# Side-chain replacements in an antibody Fv modelled against a putative plant 3-oxoacyl-[acyl-carrier-protein] reductase

Target sequence: MAKQVSDHLEPWRDLPDKVVMVTCASSGLGRDFCLDLAKAGCRIVASALHVDRLQSVCDEINHLSTAPPQPRAVTVELDVSADGSAIQKSVQKAWDAFGRIDALINNAGVRGPR

Starting Fv: VH: QVQLQESGPGLVKPSETLSLTCTVSGFDISYASLHWVRQAPGKGLEWLGVIWQGGYTYYNTPFTSRLTISVDTSKNQFSLKLSSVTAADTAVYYCARGLMYYFAHWGQGTLVTVSS VL: EIVLTQSPDFQSVTPKEKVTITCRASQSVGNRLHWYQQKPDQSPKLLIKHASTLESGIPSRFSGSGSGTDFTLTINSLEAEDAATYYCQQFNTSPATFGQGTKLEIK

The target came from a putative 3-oxoacyl-[acyl-carrier-protein] reductase of flowering plants. The site comprised a proline-rich loop (Pro68 to Pro71), the following strand (Val74 to Val76), a helix end (Lys93 to Phe98) and a partly charged patch of Asp17, Val19 and Arg43. Residues are numbered sequentially along each chain. All structures and binding effects described here were inferred by computation, and none was measured.

Each mutant was compared with the reference, the best design up to that point. Replacements were carried forward only where stated.

## 1. Light-chain Asn31Pro

Light-chain Asn31, in CDR-L1, only grazed target Asp17. Its replacement by proline was predicted to be neutral. Proline made no stable target contact, suggesting that the original one had contributed little.

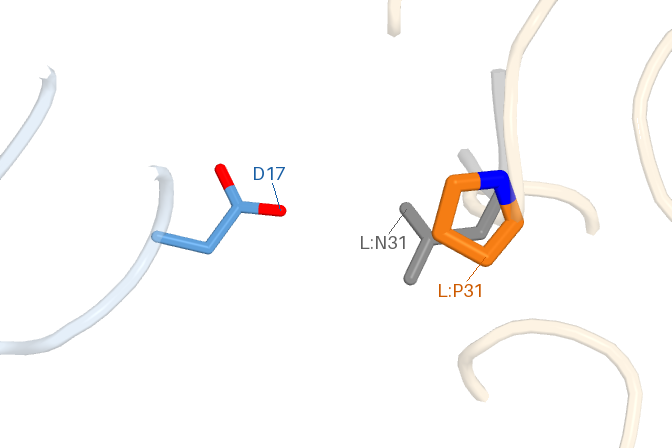
Light-chain Asn31Pro near target Asp17, with the old side chain in gray, the new one in orange and the target in blue. In every panel, a dashed line is a polar contact in that particular model; the text follows the consensus of the predictions, so the two can differ.

## 2. Heavy-chain Trp52Tyr

Heavy-chain Trp52, in CDR-H2, rested against target Pro69 and Pro71. With tyrosine, predicted affinity was essentially unchanged. The smaller ring lay against target Gln70 and Pro71, and heavy-chain Gln53, Tyr56 and Tyr101 gained contacts. One aromatic residue apparently could stand in for the other.

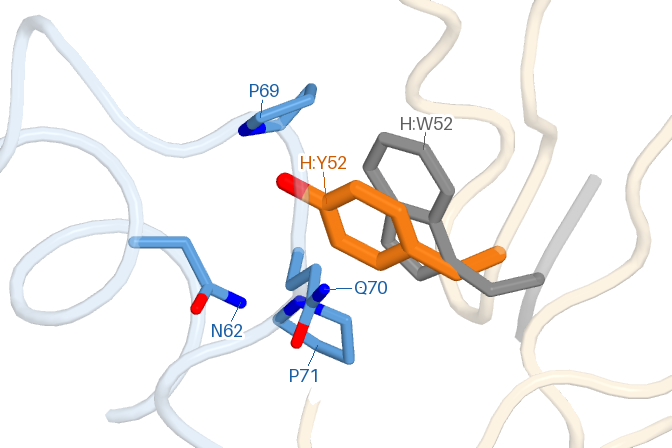
Heavy-chain Trp52Tyr with target Pro69, Gln70 and Pro71.

## 3. Heavy-chain Tyr31Phe and Ser33Ala

In CDR-H1, Tyr31 packed against target Val76, Lys93 and Ala97, while Ser33 brushed target Gln70. The double replacement was predicted to be neutral. Phenylalanine kept the same partners and alanine met target Pro71, so neither hydroxyl group seemed essential.

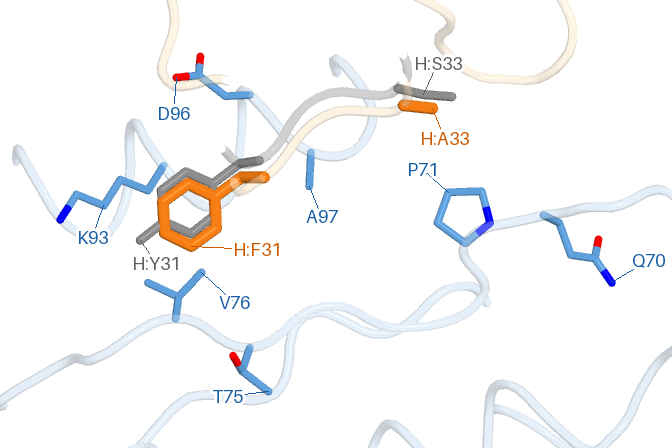
Heavy-chain Tyr31Phe and Ser33Ala with target Gln70, Pro71, Val76, Lys93 and Ala97.

## 4. Light-chain Phe91Leu and Asn92Gly

In CDR-L3, Phe91 covered target Pro68 and Pro69, and Asn92 lightly touched the former. The mutant was predicted to bind about as well as the reference. Leucine retained only Pro69 and glycine had no persistent partner, implying that light-chain contact with Pro68 was dispensable.

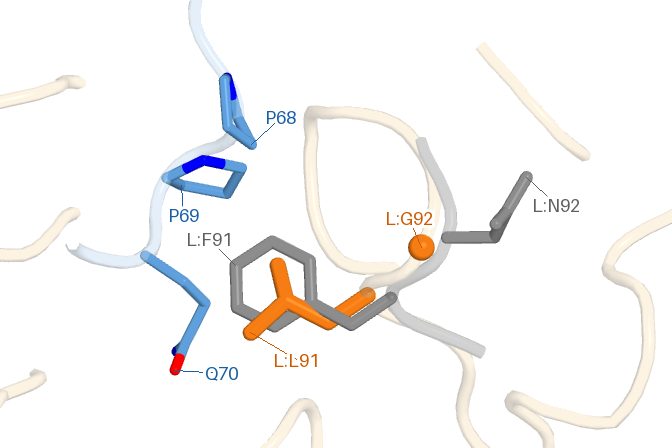
Light-chain Phe91Leu and Asn92Gly with target Pro68, Pro69 and Gln70.

## 5. Heavy-chain Asp28Tyr

Heavy-chain Asp28, in CDR-H1, formed a hydrogen bond through its backbone to target Asp96. Tyrosine was predicted to be beneficial, and this mutant became the reference.

The backbone bond persisted, the new ring lay against Gln92 and Lys93 of the target helix, and heavy-chain Phe27 settled against target Asp96. The gain probably reflected added packing along these long helix side chains. Removing a negative charge near Asp96 may also have helped.

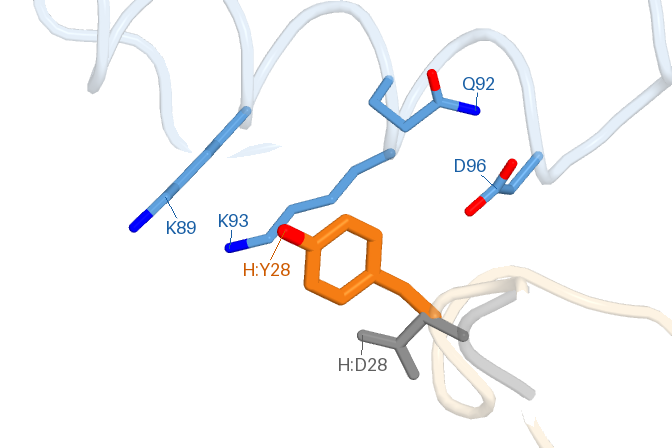
Heavy-chain Asp28Tyr with target Lys89, Gln92, Lys93 and Asp96.

## 6. Heavy-chain Ala32Tyr

Heavy-chain Ala32, also in CDR-H1, made marginal contact with target Asp96. The tyrosine mutant was predicted to bind far worse. Its complex could not be modelled reliably, so no contacts could be assigned. The ring may have been too large for a position suited to a methyl group.

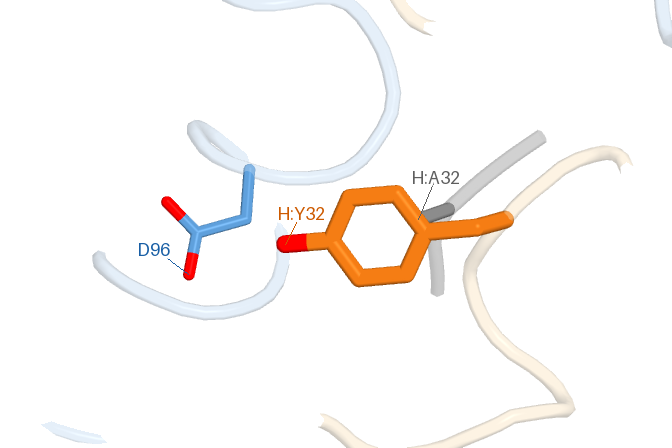
Heavy-chain Ala32Tyr with target Asp96.

## 7. Heavy-chain Ser33Gln and Val50Ile

Ser33 in CDR-H1 and Val50 in CDR-H2 scarcely reached target Pro71 and Pro69, respectively. With both replaced, the modelled interface improved, and the pair joined Tyr28 in the reference.

Glutamine packed against Pro71, whereas isoleucine only skimmed both prolines. The backbone of light-chain Phe91 gained a hydrogen bond to target Gln70, although heavy-chain Phe27 loosened from target Asp96. Longer side chains plausibly filled space beside the proline-rich loop, but their separate contributions were not resolved.

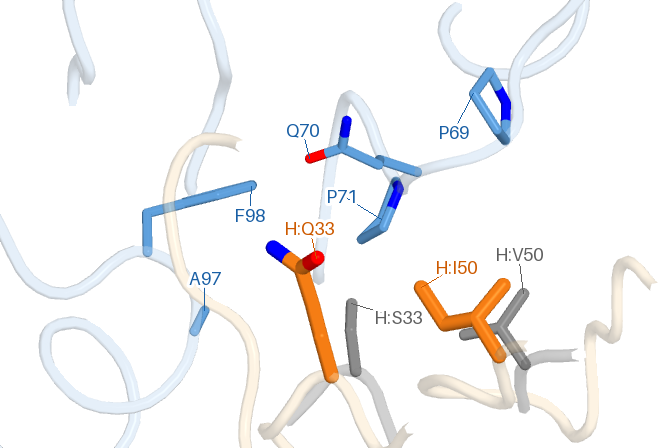
Heavy-chain Ser33Gln and Val50Ile with target Pro69, Gln70, Pro71 and Ala97.

## 8. Heavy-chain Leu99Phe

Heavy-chain Leu99, in CDR-H3, sat against target Phe98 and Gly99. Phenylalanine left predicted affinity about the same. It covered the same residues, suggesting that leucine already supplied enough hydrophobic surface. Heavy-chain Gln33 gained a hydrogen bond to the target backbone at Ala97, while heavy-chain Arg97 lost one at Asp96.

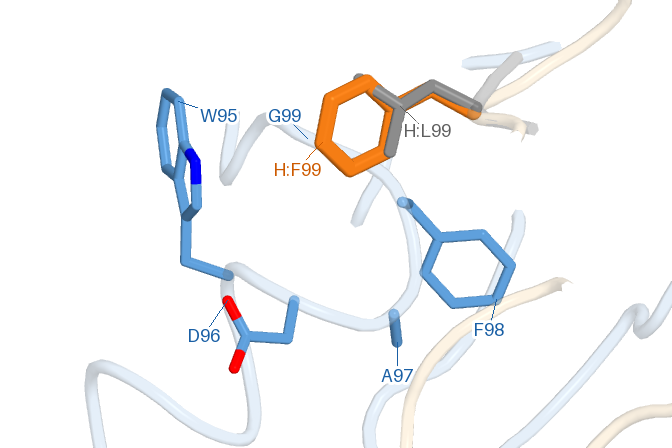
Heavy-chain Leu99Phe with target Asp96, Ala97, Phe98 and Gly99.

## 9. Heavy-chain Trp52Leu

In this reference, heavy-chain Trp52 spanned target Pro69, Gln70 and Pro71. Leucine was predicted to be deleterious. It reached only Pro71, and losses elsewhere included the salt bridge from heavy-chain Arg97 to target Asp96 and the hydrogen bond from heavy-chain Tyr56 to target Asp59. A branched aliphatic group probably matched proline less well than a flat aromatic face did.

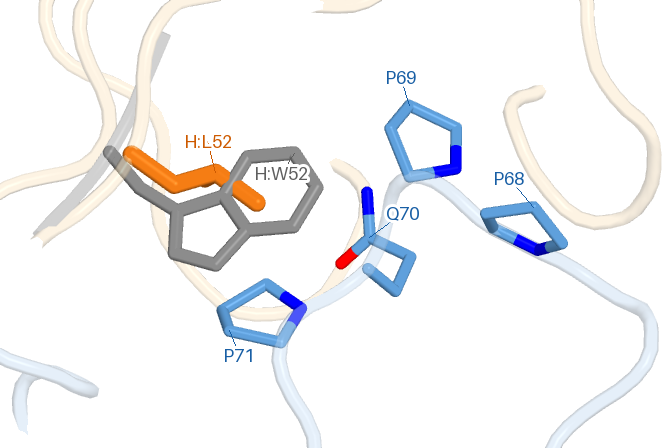
Heavy-chain Trp52Leu with target Pro68 to Pro71.

## 10. Heavy-chain Gln33Glu and Arg97Asn

Heavy-chain Gln33 lay against target Pro71. Arg97, in CDR-H3, held target Asp96 through a salt bridge and a hydrogen bond to its backbone. Predicted affinity was far lower for the double mutant, and no dependable binding geometry emerged. Removing a positive charge while adding a negative one may have disfavored the approach to Asp96, although neither replacement could be blamed individually.

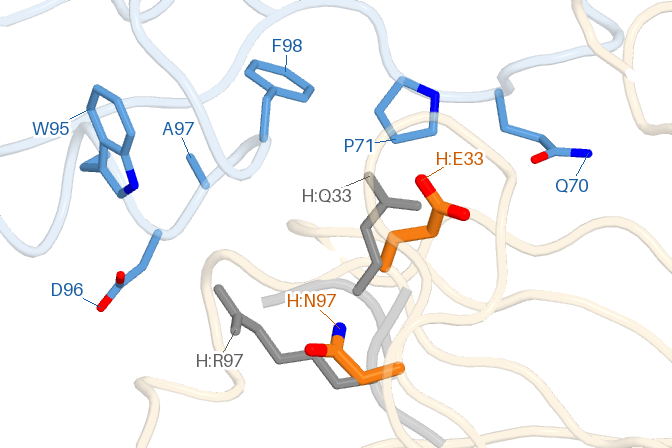
Heavy-chain Gln33Glu and Arg97Asn with target Pro71, Asp96 and Ala97.

## 11. Heavy-chain Phe27Gly and Tyr31Trp

In CDR-H1, Phe27 grazed target Asp96, and Tyr31 rested on target Val76 and Lys93. The modelled interface deteriorated sharply when both were replaced.

Tryptophan contacted target Lys93 and Ala97 and hydrogen-bonded to the Thr75 backbone, while glycine stayed just within reach of Asp96. Heavy-chain Tyr28 lost target Gln92, and heavy-chain Tyr56 lost its bond to target Asp59. Glycine may have destabilized the loop, or tryptophan may have displaced it.

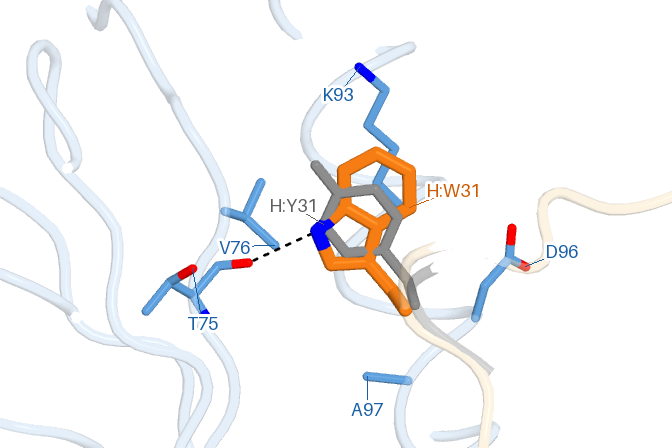
Heavy-chain Tyr31Trp with target Thr75, Val76, Lys93, Asp96 and Ala97.

## 12. Light-chain Arg32Asn

Light-chain Arg32, in CDR-L1, formed a salt bridge with target Asp17 but also lay near the positive target Arg43. Asparagine was predicted to be neutral. It made only glancing contact with Asp17, from which heavy-chain Tyr101 also disengaged. Lost attraction may have been offset by relief from repulsion.

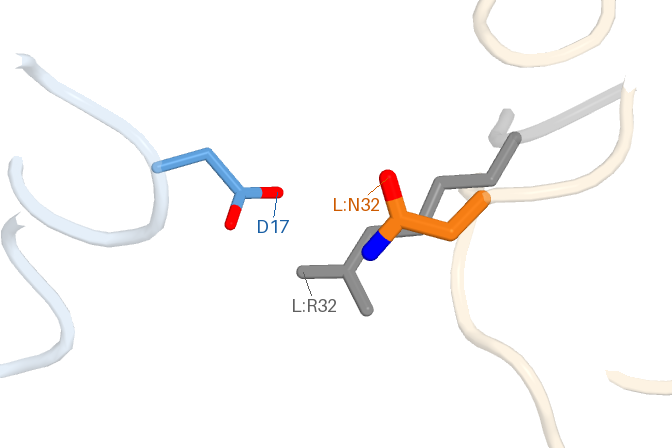
Light-chain Arg32Asn with target Asp17.

## 13. Heavy-chain Arg97Lys

Heavy-chain Arg97 engaged both the carboxylate and the backbone of target Asp96. With lysine, predicted binding was comparable to that of the reference. The hydrogen bond to the backbone survived without the salt bridge, suggesting that a positively charged donor sufficed even without close ion pairing.

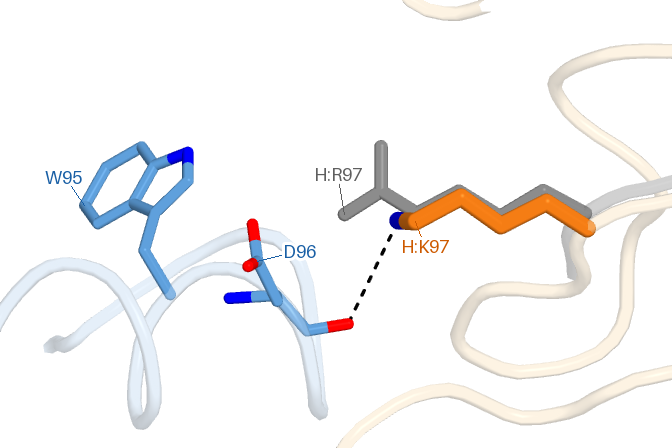
Heavy-chain Arg97Lys with target Trp95 and Asp96.

## 14. Heavy-chain Trp52Tyr

The replacement from mutant 2 recurred, now alongside heavy-chain Tyr28, Gln33 and Ile50, with Trp52 contacting target Pro69, Gln70 and Pro71. The mutant was predicted to bind better and became the reference.

Tyrosine packed only against Pro71, but heavy-chain Gln33 gained a hydrogen bond to the backbone of target Ala97. The smaller ring may have given glutamine room to settle, which would explain the neutral result when position 33 was serine. That bond had also appeared in mutant 8 without net benefit, so it may be only part of the explanation.

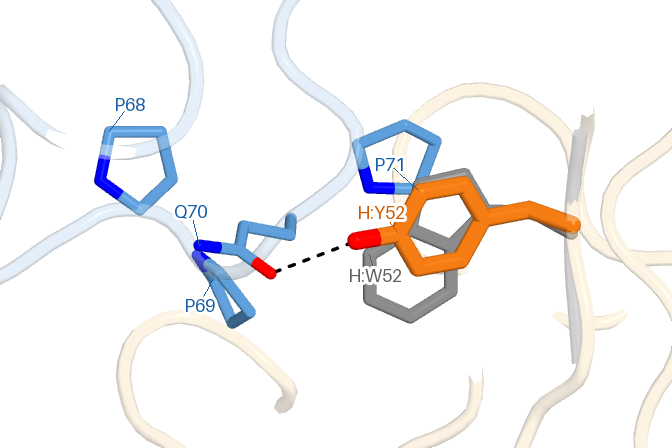
Heavy-chain Trp52Tyr with target Pro68 to Pro71.

## 15. Heavy-chain Gly98Ala

Heavy-chain Gly98, in CDR-H3, had no lasting contact with the target. Alanine was predicted to be neutral. It likewise found no partner, and the loop apparently accommodated the extra methyl group.

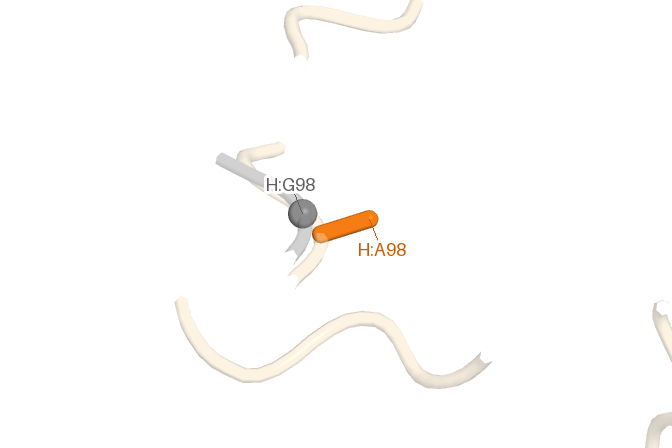
Heavy-chain Gly98Ala, with no target residue near enough to be drawn.

## 16. Heavy-chain Tyr52Ile

Heavy-chain Tyr52 rested on target Pro71. Predicted affinity was lower with isoleucine. Contact with Pro71 remained and heavy-chain Ile50 met target Pro69, but heavy-chain Gln33 lost its bond to target Ala97. As with leucine, hydrophobicity alone seemed a poor substitute for an aromatic ring.

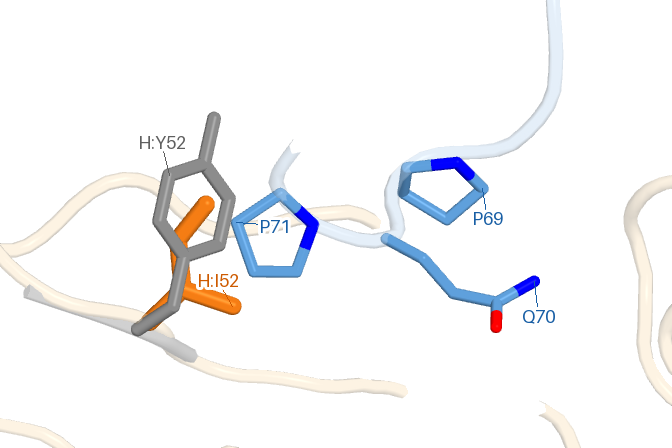
Heavy-chain Tyr52Ile with target Pro69, Gln70 and Pro71.

## 17. Heavy-chain Tyr52Gln

Heavy-chain Tyr52, still packed against target Pro71, was replaced by glutamine. This mutant was predicted to bind worse. Glutamine also reached Pro71, and the bond from heavy-chain Gln33 to target Ala97 again disappeared. A flexible polar side chain presumably supported the local arrangement less well than tyrosine did.

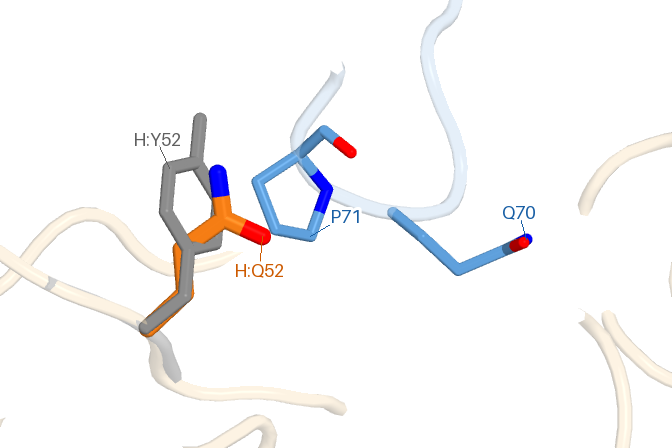
Heavy-chain Tyr52Gln with target Gln70 and Pro71.

## Final design and preferences of the target

The best design was mutant 14, carrying heavy-chain Asp28Tyr, Ser33Gln, Val50Ile and Trp52Tyr with an unchanged light chain. It was predicted to bind far better than the starting Fv, and its interface was modelled with confidence.

Final Fv: VH: QVQLQESGPGLVKPSETLSLTCTVSGFYISYAQLHWVRQAPGKGLEWLGIIYQGGYTYYNTPFTSRLTISVDTSKNQFSLKLSSVTAADTAVYYCARGLMYYFAHWGQGTLVTVSS VL: EIVLTQSPDFQSVTPKEKVTITCRASQSVGNRLHWYQQKPDQSPKLLIKHASTLESGIPSRFSGSGSGTDFTLTINSLEAEDAATYYCQQFNTSPATFGQGTKLEIK

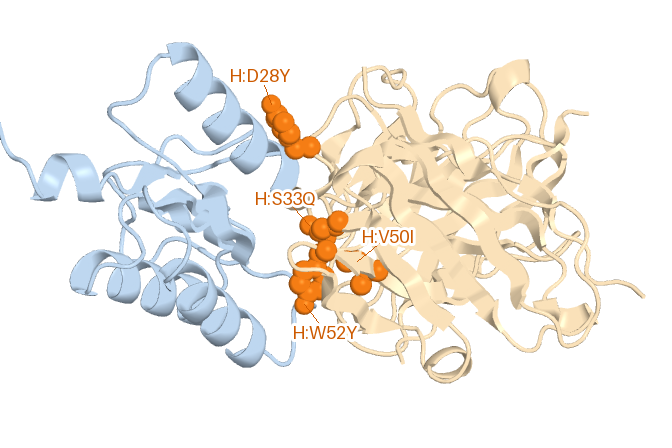
The final complex, with the target in pale blue, the Fv in pale orange and side chains that differ from the start as orange spheres.

Against the target helix, the predictions favored tyrosine at heavy-chain position 28, tyrosine or phenylalanine at 31, and arginine or lysine at 97 facing target Asp96. At the proline-rich loop, they favored an aromatic residue at heavy-chain 52, preferably tyrosine once Gln33 and Ile50 were present. Leucine or phenylalanine at heavy-chain 99 covered target Phe98. Heavy-chain Gln53 engaged the target strand, and heavy-chain Met100 and Tyr101 the patch around target Arg43, but these were never varied. The light-chain replacements tested made little predicted difference.

The predictions disfavored leucine, isoleucine or glutamine at heavy-chain 52 and a bulky ring at heavy-chain 32. They also weighed strongly against the heavy-chain pairs Gln33Glu with Arg97Asn, which made the surface near target Asp96 more negative, and Phe27Gly with Tyr31Trp, which may have distorted CDR-H1.